# A nanobody against a viral recombinase domain

The target was a viral protein annotated as containing a resolvase/invertase-type recombinase catalytic domain: MATKSPTTRSLELLRSRGYTVAVVERSSSFNGVFRRHDLWNIGDLLAIRRDEIMLVQVTSAPNVSSRIKKIKESEYIGAIRESGMLVFVHGWGKKVNGRYECREVDLS

The starting binder was a nanobody: QVQLVESGGGLVQAGGSLRLSCAASGSTISNDLVGWYRQAPGKQRELVAAIVDNGVTVYADSVKGRFTLSRDNAKNTVYLQMNSLKPEDTAVYYCNVITKRSYWGQGTQVTVSS

Co-folded model of the target and the binder:
């Protein structure tokens, strides 16, 4: 059985909390060229629930600190916060017992 | 500077349809997150729908299957097609664009009568 990606884990986690979740990390084709990039170099997932809109960067646990730095240095973070969006990093790691856990960091 | 003008609101009977427009000037919005929000009297503003630059859309549960968000980059405009309208959709609808700054339109009133 294939191992779930960190993005799939976060998607399932957020949906279990009642969020509607879309993947916003994208691949595109223009003139036969495929590209990938995160929304504003910040987000993998966009999650909404009632009056909340949340941008989530998903990564592995060892990479959480570098992703926090990337988000704090983004030229877009100020505008994202002004719009009332929440911003989170999800860092997935495997525990000693083999189960996965998510470190959730609020950067809103 | 980006300026946003919403239009297309009005009075409609339940079950009817409206199409809201958010026209941008001053800068192209084709590479930005565009959201439609609504606020009814005495309630908190809520996100209705959002579209990102690659065309991916997210909808609030209350409007899924009834509302469709689309973008016309040639006209620098985002549309919210609202079908099967209900009285609880009555609100002022606002367009929001996030670039390096957050921009809001003035709002357009949608009133759905029983």
């Amino acid at each position: 059985m294939a191992t779930k990606s960190p993005t799939t884990r976060s998607l399932e986690l957020l949906r279990s909390r009642g969020y509607t979740v879309a993947v916003v990390e994208r691949s595109s084709s223009f003139n036969g060229v495929f590209r990938r990039h995160d929304l504003w170099n910040i987000g993998d997932l966009l999650a909404i629930r009632r009056d909340e809109i949340m941008l989530v960067q998903v990564t592995s646990a060892p990479n959480v600190s570098s992703r926090i730095k990337k988000i704090k240095e983004s030229e877009y973070i100020g505008a994202i916060r002004e719009s009332g969006m929440l911003v989170f990093v999800h860092g997935w790691g495997k525990k000693v017992n083999g189960r996965y856990e998510c470190r959730e960091v609020d950067l809103s | 500077q980006v300026q946003l003008v919403e239009s297309g609101g009005g009075l409609v009977q339940a079950g009817g349809s409206l199409r809201l427009s958010c026209a941008a000037s001053g800068s192209t919005i084709s590479n930005d997150l565009v959201g439609w929000y609504r606020q009814a009297p005495g309630k908190q503003r809520e996100l209705v729908a959002a579209i990102v630059d690659n065309g991916v859309t997210v909808y609030a549960d209350s409007v899924k299957g009834r509302f469709t968000l689309s973008r016309d980059n040639a006209k620098n405009t985002v549309y919210l097609q609202m079908n099967s309208l209900k009285p609880e959709d009555t609100a002022v609808y606002y367009c929001n664009v996030i670039t390096k700054r957050s921009y809001w339109g003035q709002g357009t009133q949608v009133t759905v009568s029983s």

On the target, the site combined a strand face (T20 to V23, L46, I48), a hydrophobic patch around L39 and W40, and a helix bearing Y76, A79, E82 and S83. The binder's CDR2 and framework covered the strands, CDR1 met W40, and CDR3 lay along the helix. Both chains are numbered sequentially, without an antibody numbering scheme.

All structures and binding changes came from a model's assessment of each variant's interface, not from measurement. Each candidate was built on, and compared with, the best design so far, the baseline.

## The charged edges

The first candidate changed K to R at position 100 in CDR3, with a neutral predicted effect. Arginine preserved the salt bridge to target E75, but gave up lysine's contact with Y76 and approached the like charge of R36. The starting design remained the baseline.

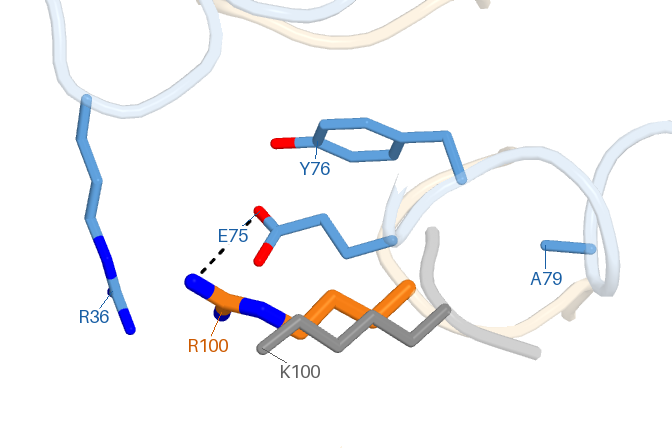
K to R at binder position 100, with the old side chain gray, the new one orange, and target R36, E75, Y76 and A79 blue. The close-ups each come from a single predicted structure, whose polar contacts are dashed; some don't hold up in repeat predictions, and the text doesn't count them.

Pairing D to Y at position 53 with T to R at position 99 also left predicted binding about level. Tyrosine replaced a salt bridge to target R26 with packing against it and a hydrogen bond to the V24 backbone. Arginine, like threonine, only grazed the helix. Neither mutation was kept.

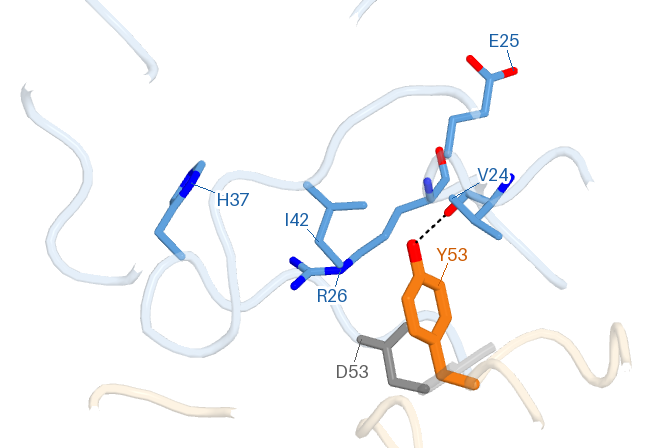
D to Y at position 53, beside target V24, R26 and H37.

## The strand face and the helix

V to I at position 58 in CDR2 had a positive predicted effect. Valine already rested on target A22, L46 and I48; isoleucine held these and reached T20 and V21. Its extra carbon probably filled the largely nonpolar surface more completely. This became the baseline.

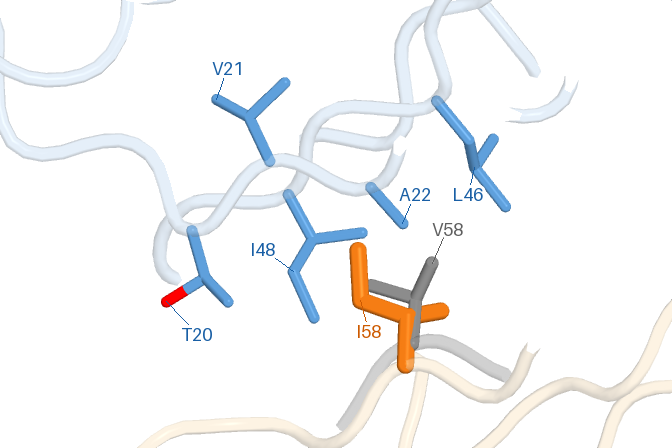
V to I at position 58, against target T20, V21, A22, L46 and I48.

For I to D at position 58, the predicted effect was strongly negative. Where isoleucine had covered the strands, aspartate gave no reliable binding arrangement. Burying a carboxylate against target L46 and I48 would likely cost hydration with little in return.

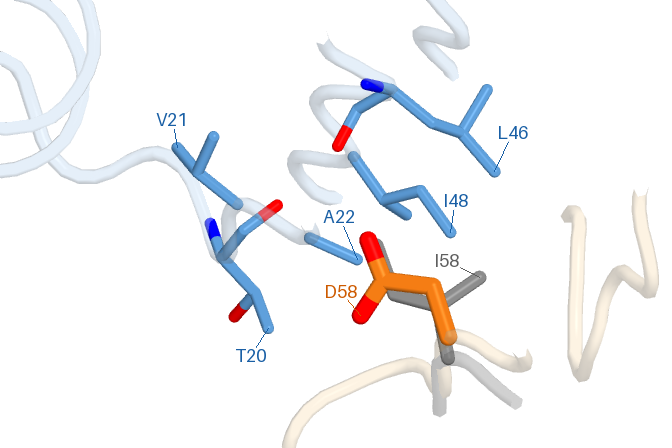
I to D at position 58, with target T20, V21, A22, L46 and I48.

In CDR3, S to R at position 102 was negative in the prediction. Serine had lain against target E82, but arginine found no stable partner, despite that nearby acid. Binder I98 also lost target A79 and S83, suggesting that the long side chain unsettled the loop on the helix.

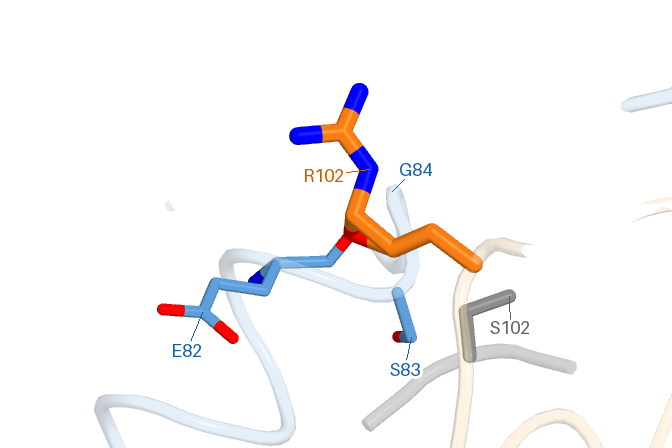
S to R at position 102 near target E82, S83 and G84, with the old binder superimposed on the new pose.

Together, V to F at position 56 and I to H at position 98 had a strongly negative predicted effect. V56 had only brushed target A22 and V23, while I98 had packed against A79 and S83; the mutant could not be placed with confidence. Added bulk at 56 or added polarity at 98 could have been responsible.

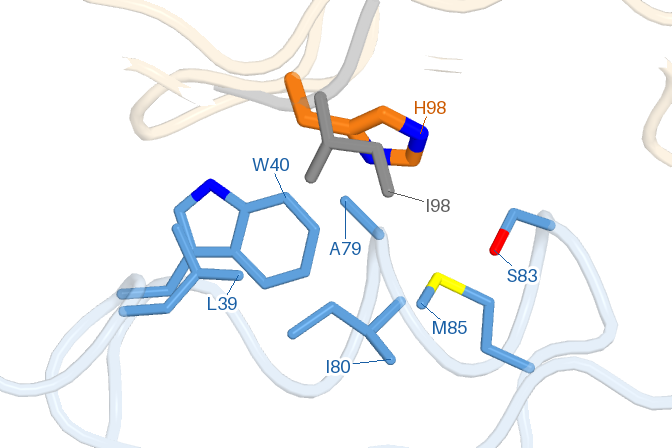
I to H at position 98, among target L39, W40, A79, S83 and M85.

## Along CDR2

The predicted effect of V to Y at position 52 was strongly negative. Valine had sat against target V24, and with tyrosine the model found no convincing complex. A large, rigid ring was probably more than this space could hold.

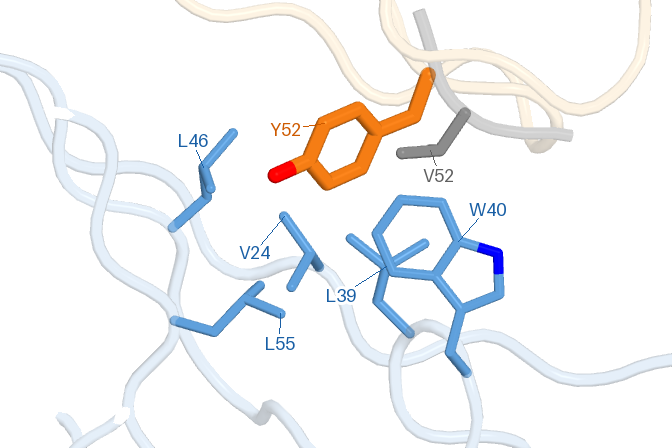
V to Y at position 52, near target V24, L39, W40 and L46.

I to R at position 58 produced a steeply negative predicted effect. Isoleucine's packing across the target strands gave way to an uncertain pose. As with aspartate, charge seemed poorly suited to this surface, and arginine added length as well.

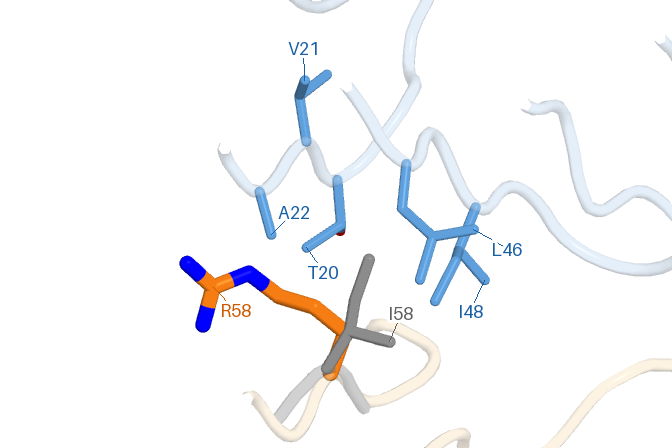
I to R at position 58, with target T20, V21, A22, L46 and I48.

Next door, Y to I at position 59 made no appreciable predicted difference. Both residues merely skimmed target T20 and I48, so there was little interaction to gain or lose. The baseline kept tyrosine.

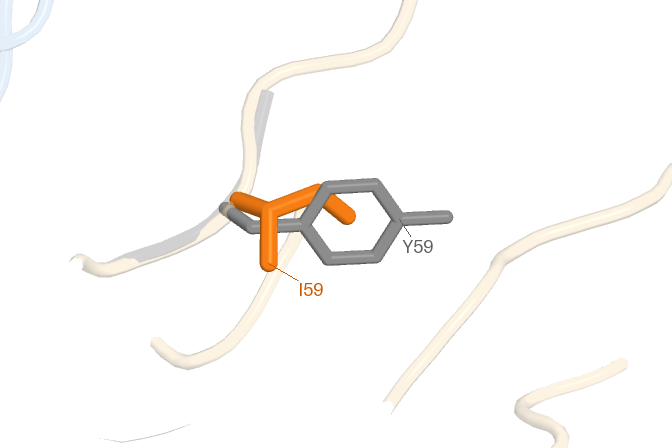
Y to I at position 59, with no target residue close enough to draw.

With I to F at position 58, the prediction was sharply negative. Isoleucine's contacts with the target strands were replaced by no dependable pose, although phenylalanine is also hydrophobic. Size and shape apparently mattered too, with a branched aliphatic group fitting where a flat ring did not.

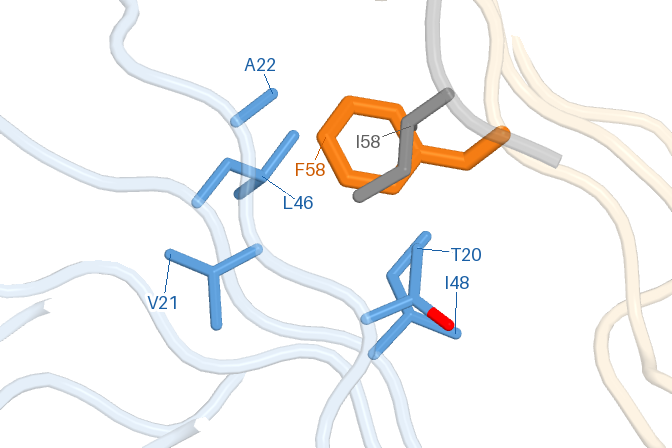
I to F at position 58, with target T20, V21, A22, L46 and I48.

Changing V to P at position 56 had a negative predicted effect. Proline packed against target A22 and V24, in place of valine's glancing contacts, while binder L33 lost target L39. These shifts did not clearly explain the decline; proline may have constrained the CDR2 backbone unfavorably.

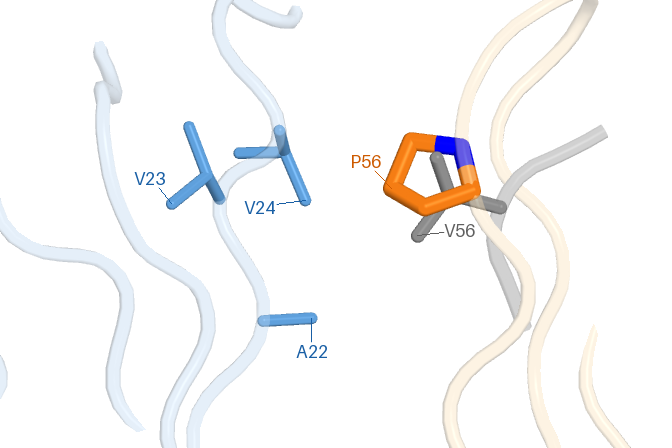
V to P at position 56, beside target A22, V23 and V24.

V to L at position 52 was neutral in the model. Leucine retained valine's contact with target V24 and extended to L39, so the position seemed to tolerate modest growth without rewarding it. The baseline still carried only I58 as a mutation.

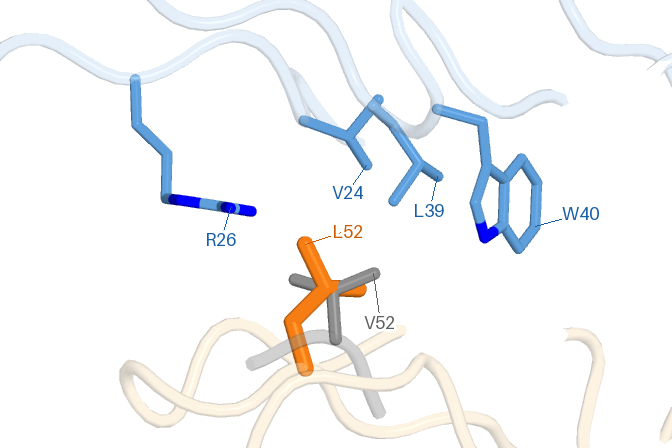
V to L at position 52, near target V24, R26, L39 and W40.

## Around target W40 and the helix

In CDR1, L to F at position 33 gave a positive predicted effect. Leucine had touched target L39 and W40; phenylalanine lay against W40 and M85, both natural partners for an aromatic ring. Binder N96 and S102 also gained hydrogen bonds to target S83, so the benefit may have extended beyond the ring itself. F33 joined the baseline.

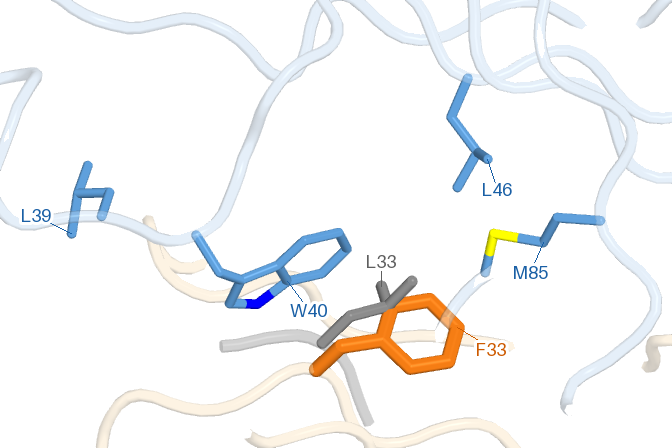
L to F at position 33, among target L39, W40, L46 and M85.

The predicted effect of N to A at position 96 was negligible. Alanine lost asparagine's hydrogen bond to target S83, while binder S102 switched its own from S83 to E82 and the I98 backbone gained one to target W40. The bond from N96 therefore looked replaceable. Asparagine stayed.

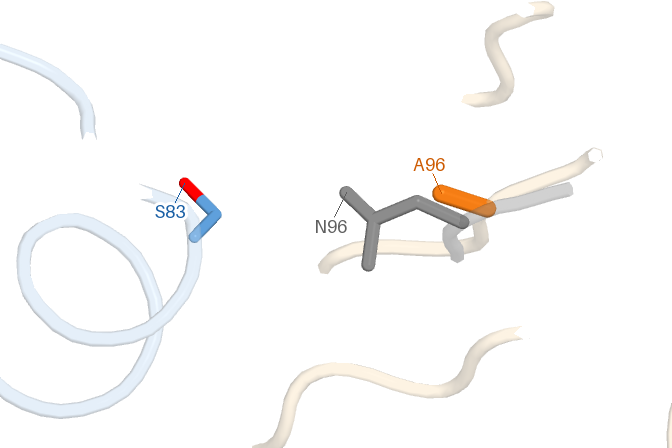
N to A at position 96, beside target S83.

S to V at position 102 proved positive in the prediction. Serine had touched target A79 and hydrogen-bonded to S83, whereas valine packed against A79, E82 and S83. Although binder N96 also lost its bond to S83, a compact nonpolar group apparently suited the helix better than a hydroxyl or the long arginine. V102 was carried forward.

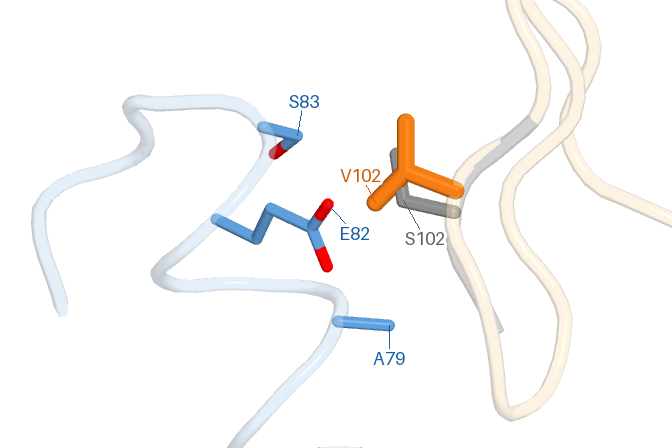
S to V at position 102, against target A79, E82 and S83.

For T to I at position 99, the predicted effect was strongly negative. Threonine had made only fleeting contact with target Y76 and A79, isoleucine made no lasting one, and binder I98 lost A79. Such small changes did not account for so large a drop, especially since arginine here had been tolerated in an earlier double mutant.

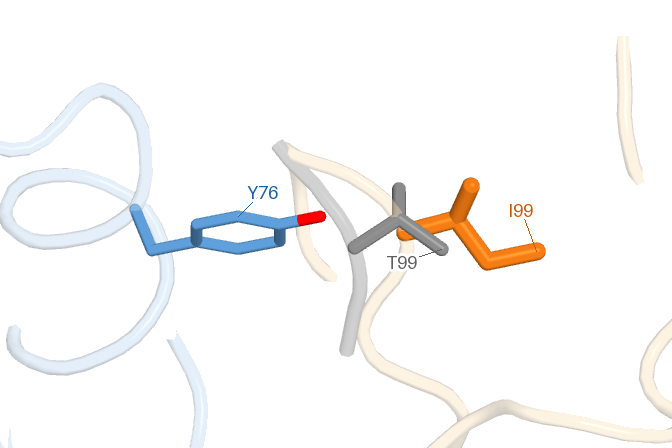
T to I at position 99, near target Y76.

## CDR2 and target R26

Combining V to T at position 52 with N to D at position 54 had a positive predicted effect. Valine had by now been touching target V24 and L39, and threonine retained L39. Aspartate traded asparagine's hydrogen bond to the target V24 backbone for a salt bridge with R26, packing against R26 and H37. Charge pairing was a plausible reason, but neither mutation was tried alone. Both entered the baseline.

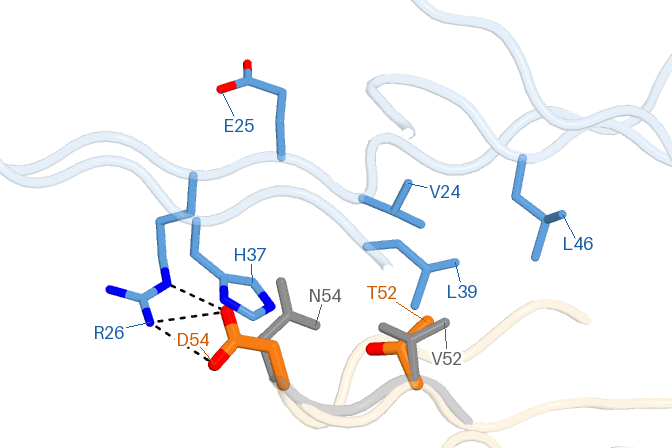
V to T at position 52 and N to D at position 54, with target V24, R26, H37 and L39.

Reversing the charge, D to R at position 54, gave a negative predicted effect. The salt bridge disappeared, arginine scarcely reached target R26, and binder D53 lost a hydrogen bond to target H37. This was consistent with R26 preferring an acidic neighbor, and D54 stayed.

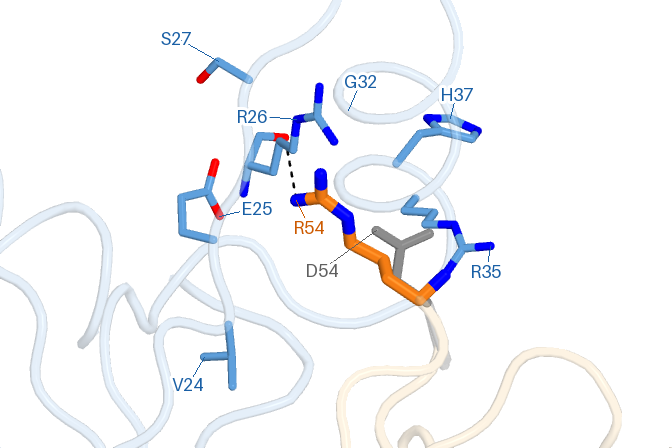
D to R at position 54, near target E25, R26, R35 and H37.

## The whole interface

The best design carried F33, T52, D54, I58 and V102. Its interface was modelled with confidence, and its predicted binding was far better than the start's.

Final sequence: QVQLVESGGGLVQAGGSLRLSCAASGSTISNDFVGWYRQAPGKQRELVAAITDDGVTIYADSVKGRFTLSRDNAKNTVYLQMNSLKPEDTAVYYCNVITKRVYWGQGTQVTVSS

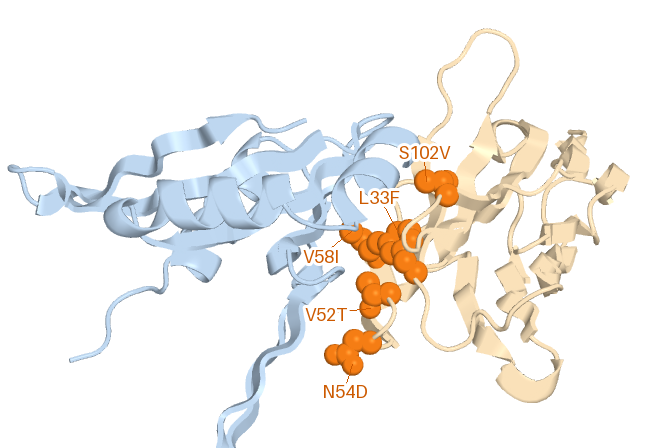
The final complex, with the target pale blue, the binder pale orange, and side chains differing from the start as orange spheres.

The predictions favored closely fitted hydrophobic side chains on the binder: isoleucine at 58 on the target's strands, phenylalanine at 33 against W40 and M85, and valine at 102 on the helix. Binder I98 supported these by packing against target W40 and S83, while framework Y37 and L47 covered target I53.

At the edges, the predictions favored complementary charge, with an acid at binder position 54 facing target R26, alongside a compact residue at 52, and lysine or arginine at 100 facing target E75. They disfavored charge or an aromatic ring at 58, tyrosine at 52, arginine at 54 or 102, proline at 56, isoleucine at 99, and the combination of F56 with H98.